# Mutating a minibinder against an archaeal nucleotidyltransferase domain

An aspartate in a glycine-, alanine- and serine-bearing loop marked the binding site on the target, an archaeal nucleotidyltransferase domain-containing protein. Nearby lay a glutamate-rich N-terminal helix, a second helix, a largely nonpolar loop and a strand. All structures and binding effects described here were predicted, and none was measured.

Target sequence: MDLQREVVREEMKYFQRLAEYASRIARIAERLLADPNVRVFLFGSAAEGRAIPGASDIDILVVSERAPEGARELAELRVRILSELGDLAAPFEIHIVSPDRFEWYRRRAGKMIAVR

Starting binder sequence: MRRRRRREDEELLEAIRRMLFDRSQELRRTIPDPVERARRLAFFLEIVIAELGVDDPELKGRLRFHLRILLKAS

In silico complex, binder last:
Amino acid sequence: MDLQREVVREEMKYFQRLAEYASRIARIAERLLADPNVRVFLFGSAAEGRAIPGASDIDILVVSERAPEGARELAELRVRILSELGDLAAPFEIHIVSPDRFEWYRRRAGKMIAVR
Amino acid sequence: MRRRRRREDEELLEAIRRMLFDRSQELRRTIPDPVERARRLAFFLEIVIAELGVDDPELKGRLRFHLRILLKAS
Repeated sequence: MDLQREVVREEMKYFQRLAEYASRIARIAERLLADPNVRVFLFGSAAEGRAIPGASDIDILVVSERAPEGARELAELRVRILSELGDLAAPFEIHIVSPDRFEWYRRRAGKMIAVR
Repeated sequence: MRRRRRREDEELLEAIRRMLFDRSQELRRTIPDPVERARRLAFFLEIVIAELGVDDPELKGRLRFHLRILLKAS
């Protein structure tokens, strides 16, 4: 239980500075995808102001024509983004999708906040 | 909401948690750099999620939170 409380305490900064960290993720994603037209959104409970640190992840949608289709490439990209952010344990759920898949998210997500 | 479906989810979570623990022990024996171990363990979890078809956001979130605990413990 002490480790869980420690993780929650260390995660507070991400929830307190959502826009700052989301912007950093967006810049990393733009570079790694080599896509100057990448679109990035904050969505889910964090975007709606109801996220609970330790219980909620921070949902980030990355929309790029260069989004890889393979599971291994997506896994590598997700891990590289968090590694470059400097914390593999950061509570970001990063969804990397093509523009075609963006409509699926738009229809199902409530509030979406554009980061880029 | 059926009890059988919830029990199957908990069994899946426990199986994946065990895979993560076993993998982390293998990495401690074979990779001296702790940053590289963390990268490989994070990558391993993402591959397991994809290959087993875990699509439920709640289950994925619970697994990734467990990973974060493991990384802090190491």

The 74-residue binder faced this surface with its helices 2 and 3. Each candidate carried one mutation and was compared with the parent sequence, meaning the best design up to that point.

## Helix 3, facing the loops and the N-terminal helix

Under R68P, predicted affinity for the target went down. The binder's R68 had formed salt bridges with target E11 and D57, hydrogen-bonded to the backbone of A89, and rested against E11, A89 and P91. The candidate could not be placed with confidence. Proline offers neither charge nor a hydrogen-bond donor and also disrupts helices, so either effect could have been responsible.

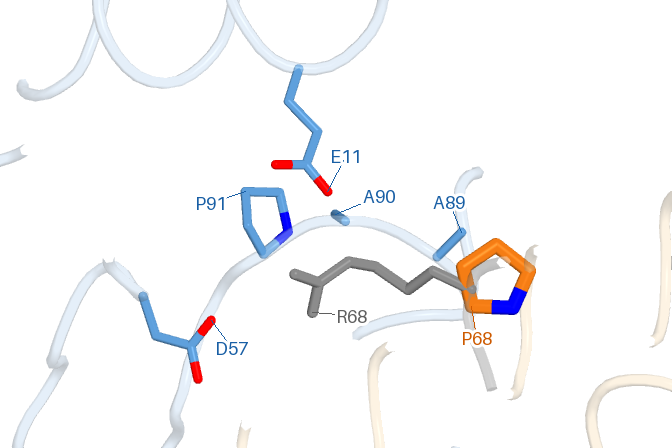
R68P is laid onto the earlier pose near target E11, D57, A89, A90 and P91, with the old side chain gray, the new one orange and target residues blue. Each close-up shows one of several predicted models, with close polar atoms joined by dashes; some don't hold up in repeat predictions, and the text doesn't count them.

As long as H66Y was included, the binder was predicted to outbind the parent sequence. Neither histidine nor tyrosine kept a steady hold on the target, while binder R39 lost its hydrogen bond to target S83 and binder I69 lost contact with Q4. The contacts did not explain the gain. H66Y was carried forward.

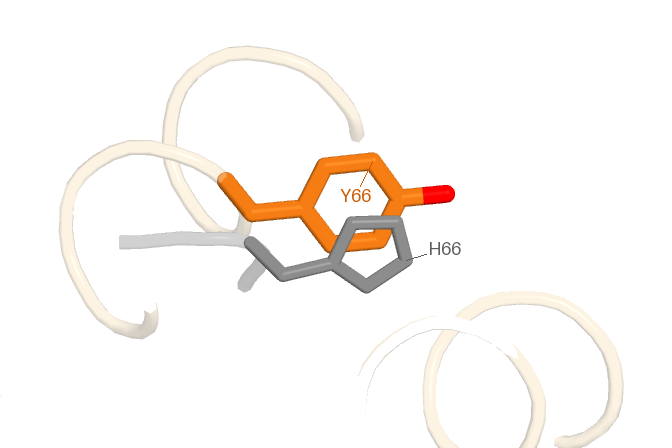
H66Y is shown with no target residue close enough to draw.

The modelled interaction between the target and the G61A variant benefited. Glycine had only grazed the target loop from G54 to D57, whereas alanine settled against S56 and D57. The added methyl group probably filled a small gap, and alanine's preference for helices may also have helped. G61A joined the parent sequence.

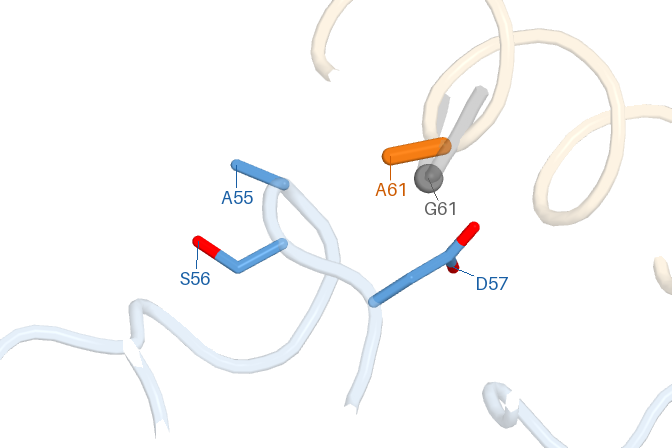
G61A is shown beside target A55, S56 and D57.

After F65L, the binder was expected to bind about as before. Phenylalanine had spanned target Q4, V7, V8 and G54. Leucine kept only the two valines, while binder I69 gained contact with V7 and binder K72 stopped packing against E6. Covering the nonpolar valines seemed to matter more than having a ring. The parent sequence kept F65.

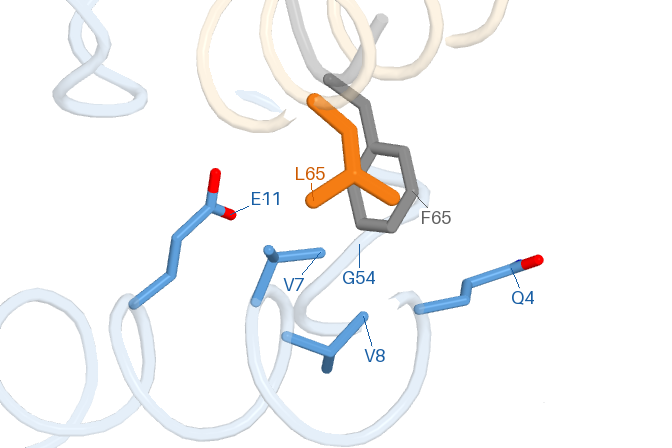
F65L is shown with target Q4, V7, V8, E11 and G54.

## Helix 2 and the charged face of helix 3

With V35I in place, predicted binding stayed level. Neither side chain at this helix 2 position made lasting contact with the target, so the extra carbon apparently had nothing to engage. The mutation was not kept.

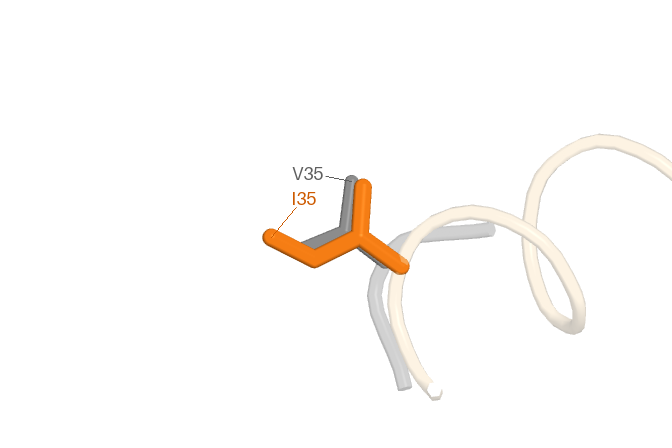
V35I is shown with no target residue within drawing range.

Under R64L, computed affinity went down sharply. In the parent sequence, R64 on helix 3 formed a salt bridge with target D57 and lay against E93. With leucine, no reliable binding arrangement emerged. A nonpolar side chain cannot compensate those acidic groups, which plausibly explained the loss, and R64 stayed.

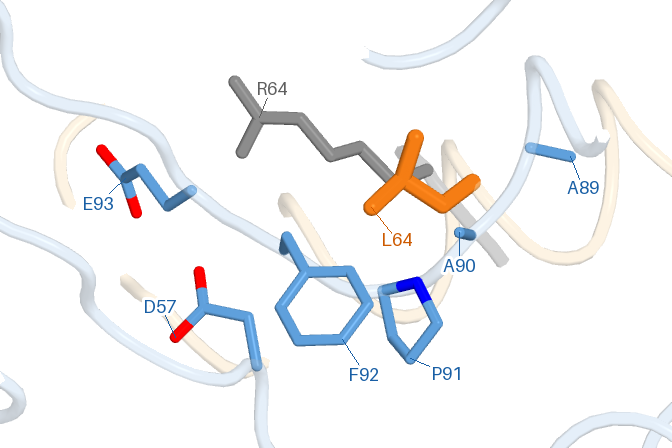
R64L is shown with target D57, A89, A90, P91, F92 and E93.

The candidate carrying E46P was predicted to track the parent sequence closely. On helix 2, glutamate had touched target A75 and formed a salt bridge with R78; proline kept only A75. Meanwhile, binder R64 gained a salt bridge with E11, a hydrogen bond to the A89 backbone and contact with P91. Either the R78 bridge was worth little or these gains offset it. E46P was set aside.

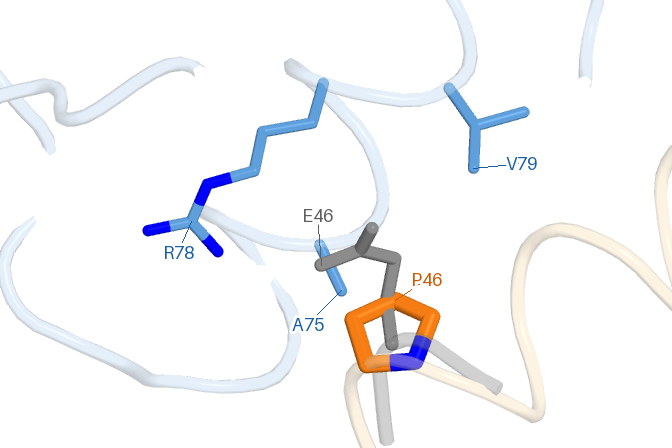
E46P is shown facing target A75, R78 and V79.

The predicted interaction between the target and the L67E variant suffered badly. Leucine on helix 3 had rested on target A89, but glutamate merely brushed L88. Binder A42 also lost L88, and R68 lost its hydrogen bond to the A89 backbone, although I69 gained V7. A charge beside this nonpolar loop was probably costly and may have unsettled neighbouring contacts. L67 was retained.

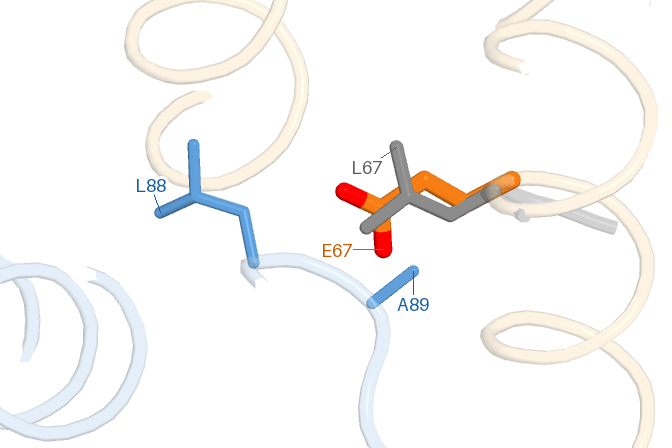
L67E is shown next to target L88 and A89.

After K72H, the binder was expected to hold on about as tightly as before. Lysine on helix 3 had lain against target L3 and E6 and formed salt bridges with E6 and E10. Histidine touched L3 and V7 and hydrogen-bonded to E10, while binder R39 regained its bond to S83 and I69 gained V7. Packing plus a polar contact apparently could stand in for the salt bridges. The parent sequence kept lysine.

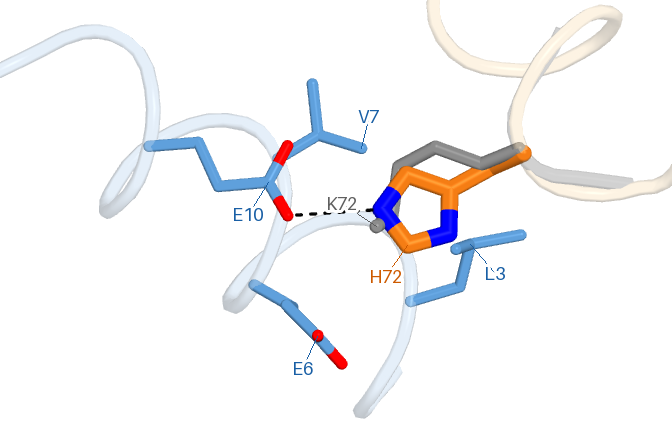
K72H is shown with target L3, E6, V7 and E10.

With R64Y in place, modelled binding fell steeply. Tyrosine lay against both target D57 and E93, but arginine's salt bridge to D57 was gone, and binder I47 lost contact with A75. Filling the space was apparently no substitute for a positive charge between two carboxylates. The candidate was dropped.

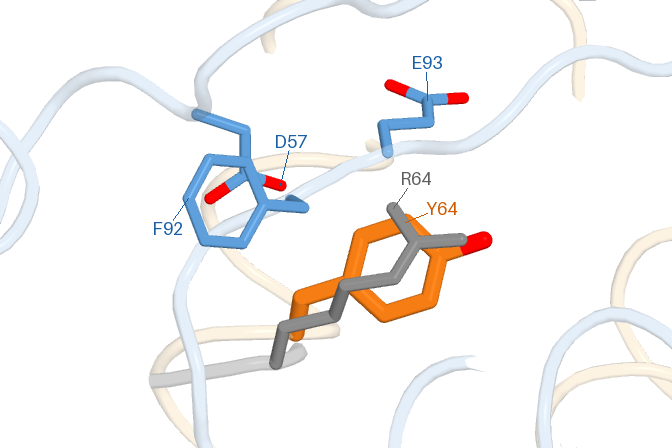
R64Y is shown with target D57, F92 and E93.

## The target's second helix and the acidic patch

Under A42V, predicted affinity went up. Alanine on helix 2 had touched target L88, whereas valine packed against V79. Binder R39 also gained V79 and I69 gained V7, while L67 lost A89. The larger, branched side chain probably covered this nonpolar part of the target's second helix better. A42V became part of the parent sequence.

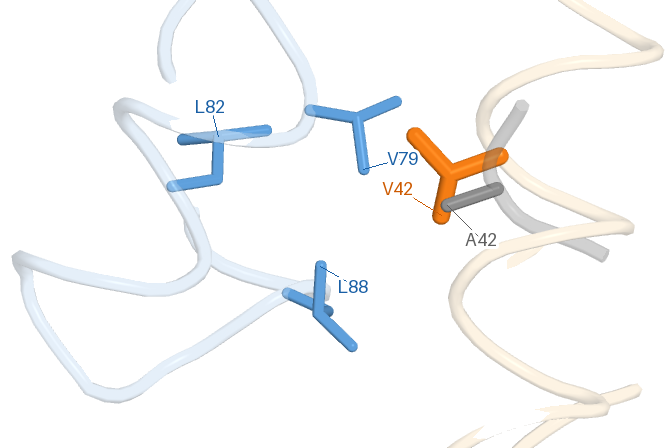
A42V is shown with target V79, L82 and L88.

With R64A included, the binder was predicted to underperform the parent sequence by a wide margin. Arginine had by now formed salt bridges with both target D57 and E93, and alanine scarcely reached D57. Binder K60 lost its packing against E93, though L71 gained A89. Small, aliphatic and aromatic replacements had all fared poorly, pointing to the missing charge as a shared cause. R64 stayed.

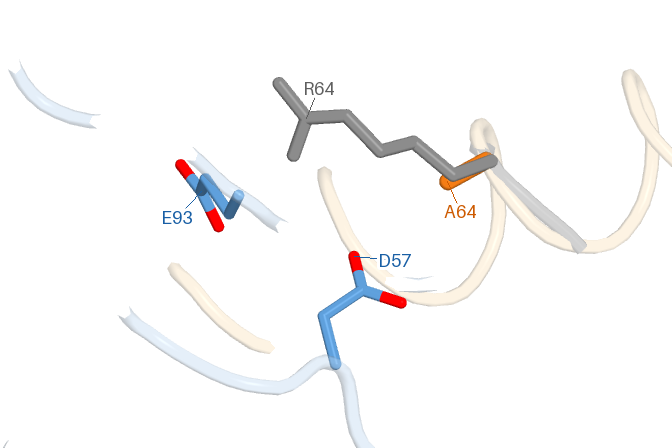
R64A is shown beside target D57 and E93.

The computed interaction between the target and the I47D variant suffered heavily. Isoleucine on helix 2 had packed against target R72 and A75, while aspartate only skimmed R72 and formed no salt bridge with it. Binder R39 lost L88 and K60 lost its packing on E93, although F43 gained V79. Despite the nearby arginine, this spot seemed to favor nonpolar bulk, and I47 was kept.

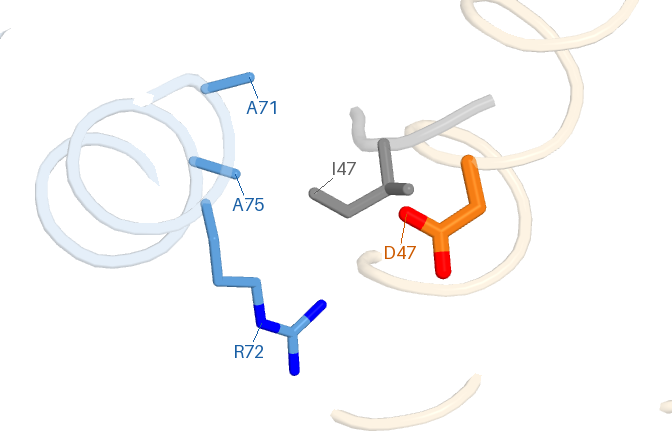
I47D is shown with target A71, R72 and A75.

## Along the target's two helices

After I69L, the binder was expected to bind much as before. Both side chains on helix 3 covered target L3, Q4 and V7, suggesting that this patch accepted either branching pattern. The parent sequence retained isoleucine.

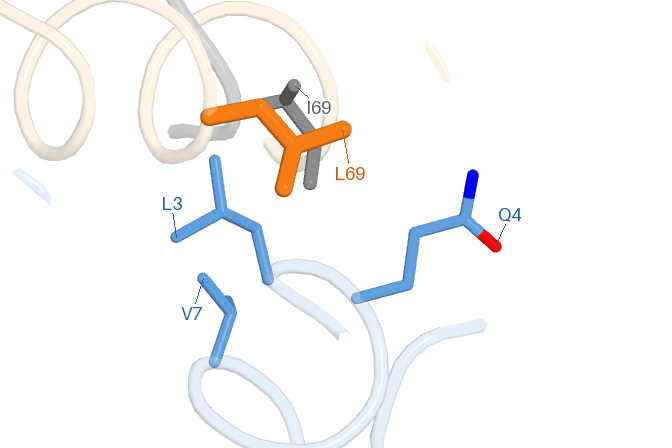
I69L is shown against target L3, Q4 and V7.

With E46Y in place, predicted binding rose. Tyrosine gave up glutamate's salt bridge with target R78 but packed across A75, R78 and V79. Binder R64 left E93 and engaged E11, the A89 backbone and P91. It had gained those same partners under E46P without a net benefit, so the ring's broader coverage was the likelier explanation. E46Y was carried forward.

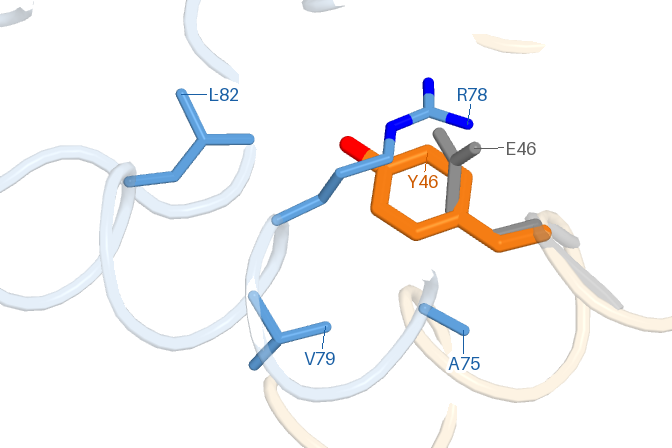
E46Y is shown with target A75, R78, V79 and L82.

Under K72N, modelled affinity went down markedly. Asparagine made no lasting target contact, giving up lysine's packing on L3 and E6 and its salt bridges with E6 and E10. The binder shifted: P57 met target S56, E58 made a backbone hydrogen bond with A55, and K60 paired with D57. At the same time, I47, K60 and A61 lost their packing on A75, E93 and S56, respectively. Unlike histidine, asparagine was perhaps too small to hold this edge. K72 stayed.

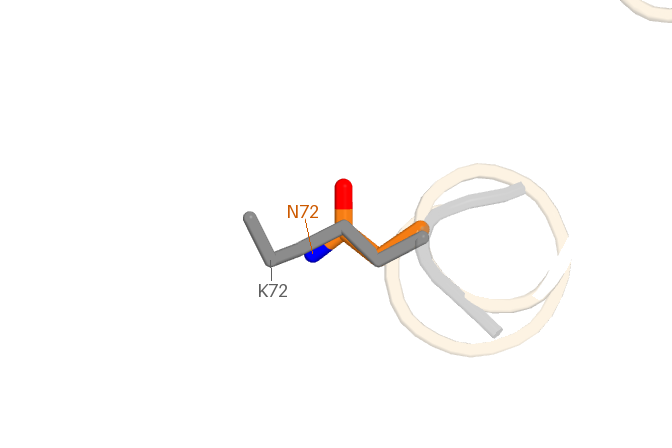
K72N is shown with the old binder laid onto the new pose and no target residue near enough to draw.

## What this target wants from a binder

The best design combined H66Y, G61A, A42V and E46Y. It was predicted to bind far better than the start, with a confidently modelled interface.

Final binder sequence: MRRRRRREDEELLEAIRRMLFDRSQELRRTIPDPVERARRLVFFLYIVIAELGVDDPELKARLRFYLRILLKAS

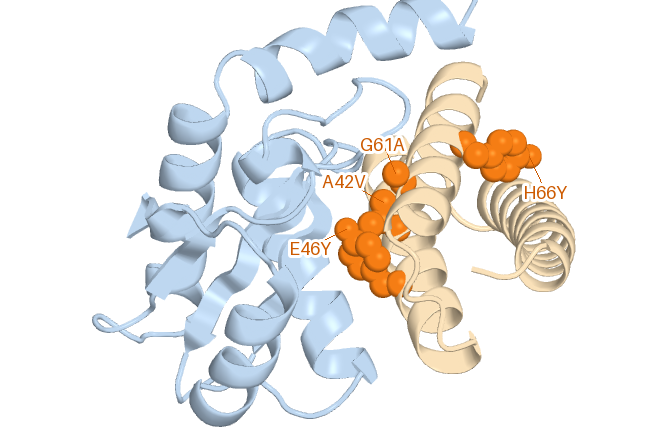
The final complex shows the target in pale blue, the binder in pale orange and side chains that differ from the start as orange spheres.

The predictions favored positive charge at the center of helix 3. In the final model, binder R64 paired with target E11 and D57, binder R68 paired with E10, E11 and D87, and both hydrogen-bonded to the A89 backbone. On either side, binder K60 paired with E93, and K72 with E6 and E10. Position 72 also accepted histidine, which still reached the target's N-terminal helix.

Around those charges, the predictions favored nonpolar packing. On helix 2, V42, F43, Y46 and I47 covered the target's R72, A75, E76, R78 and V79, with R39 and V42 reaching L88. On helix 3, alanine suited position 61 against the target's S56 and D57, while phenylalanine or leucine at 65 and isoleucine or leucine at 69 suited the patch around V7. Tyrosine at 66 was favored for reasons the contacts did not reveal.

The changes to avoid, by these predictions, were uncharged replacements for R64, proline at 68, asparagine at 72, and acidic side chains at 47 or 67.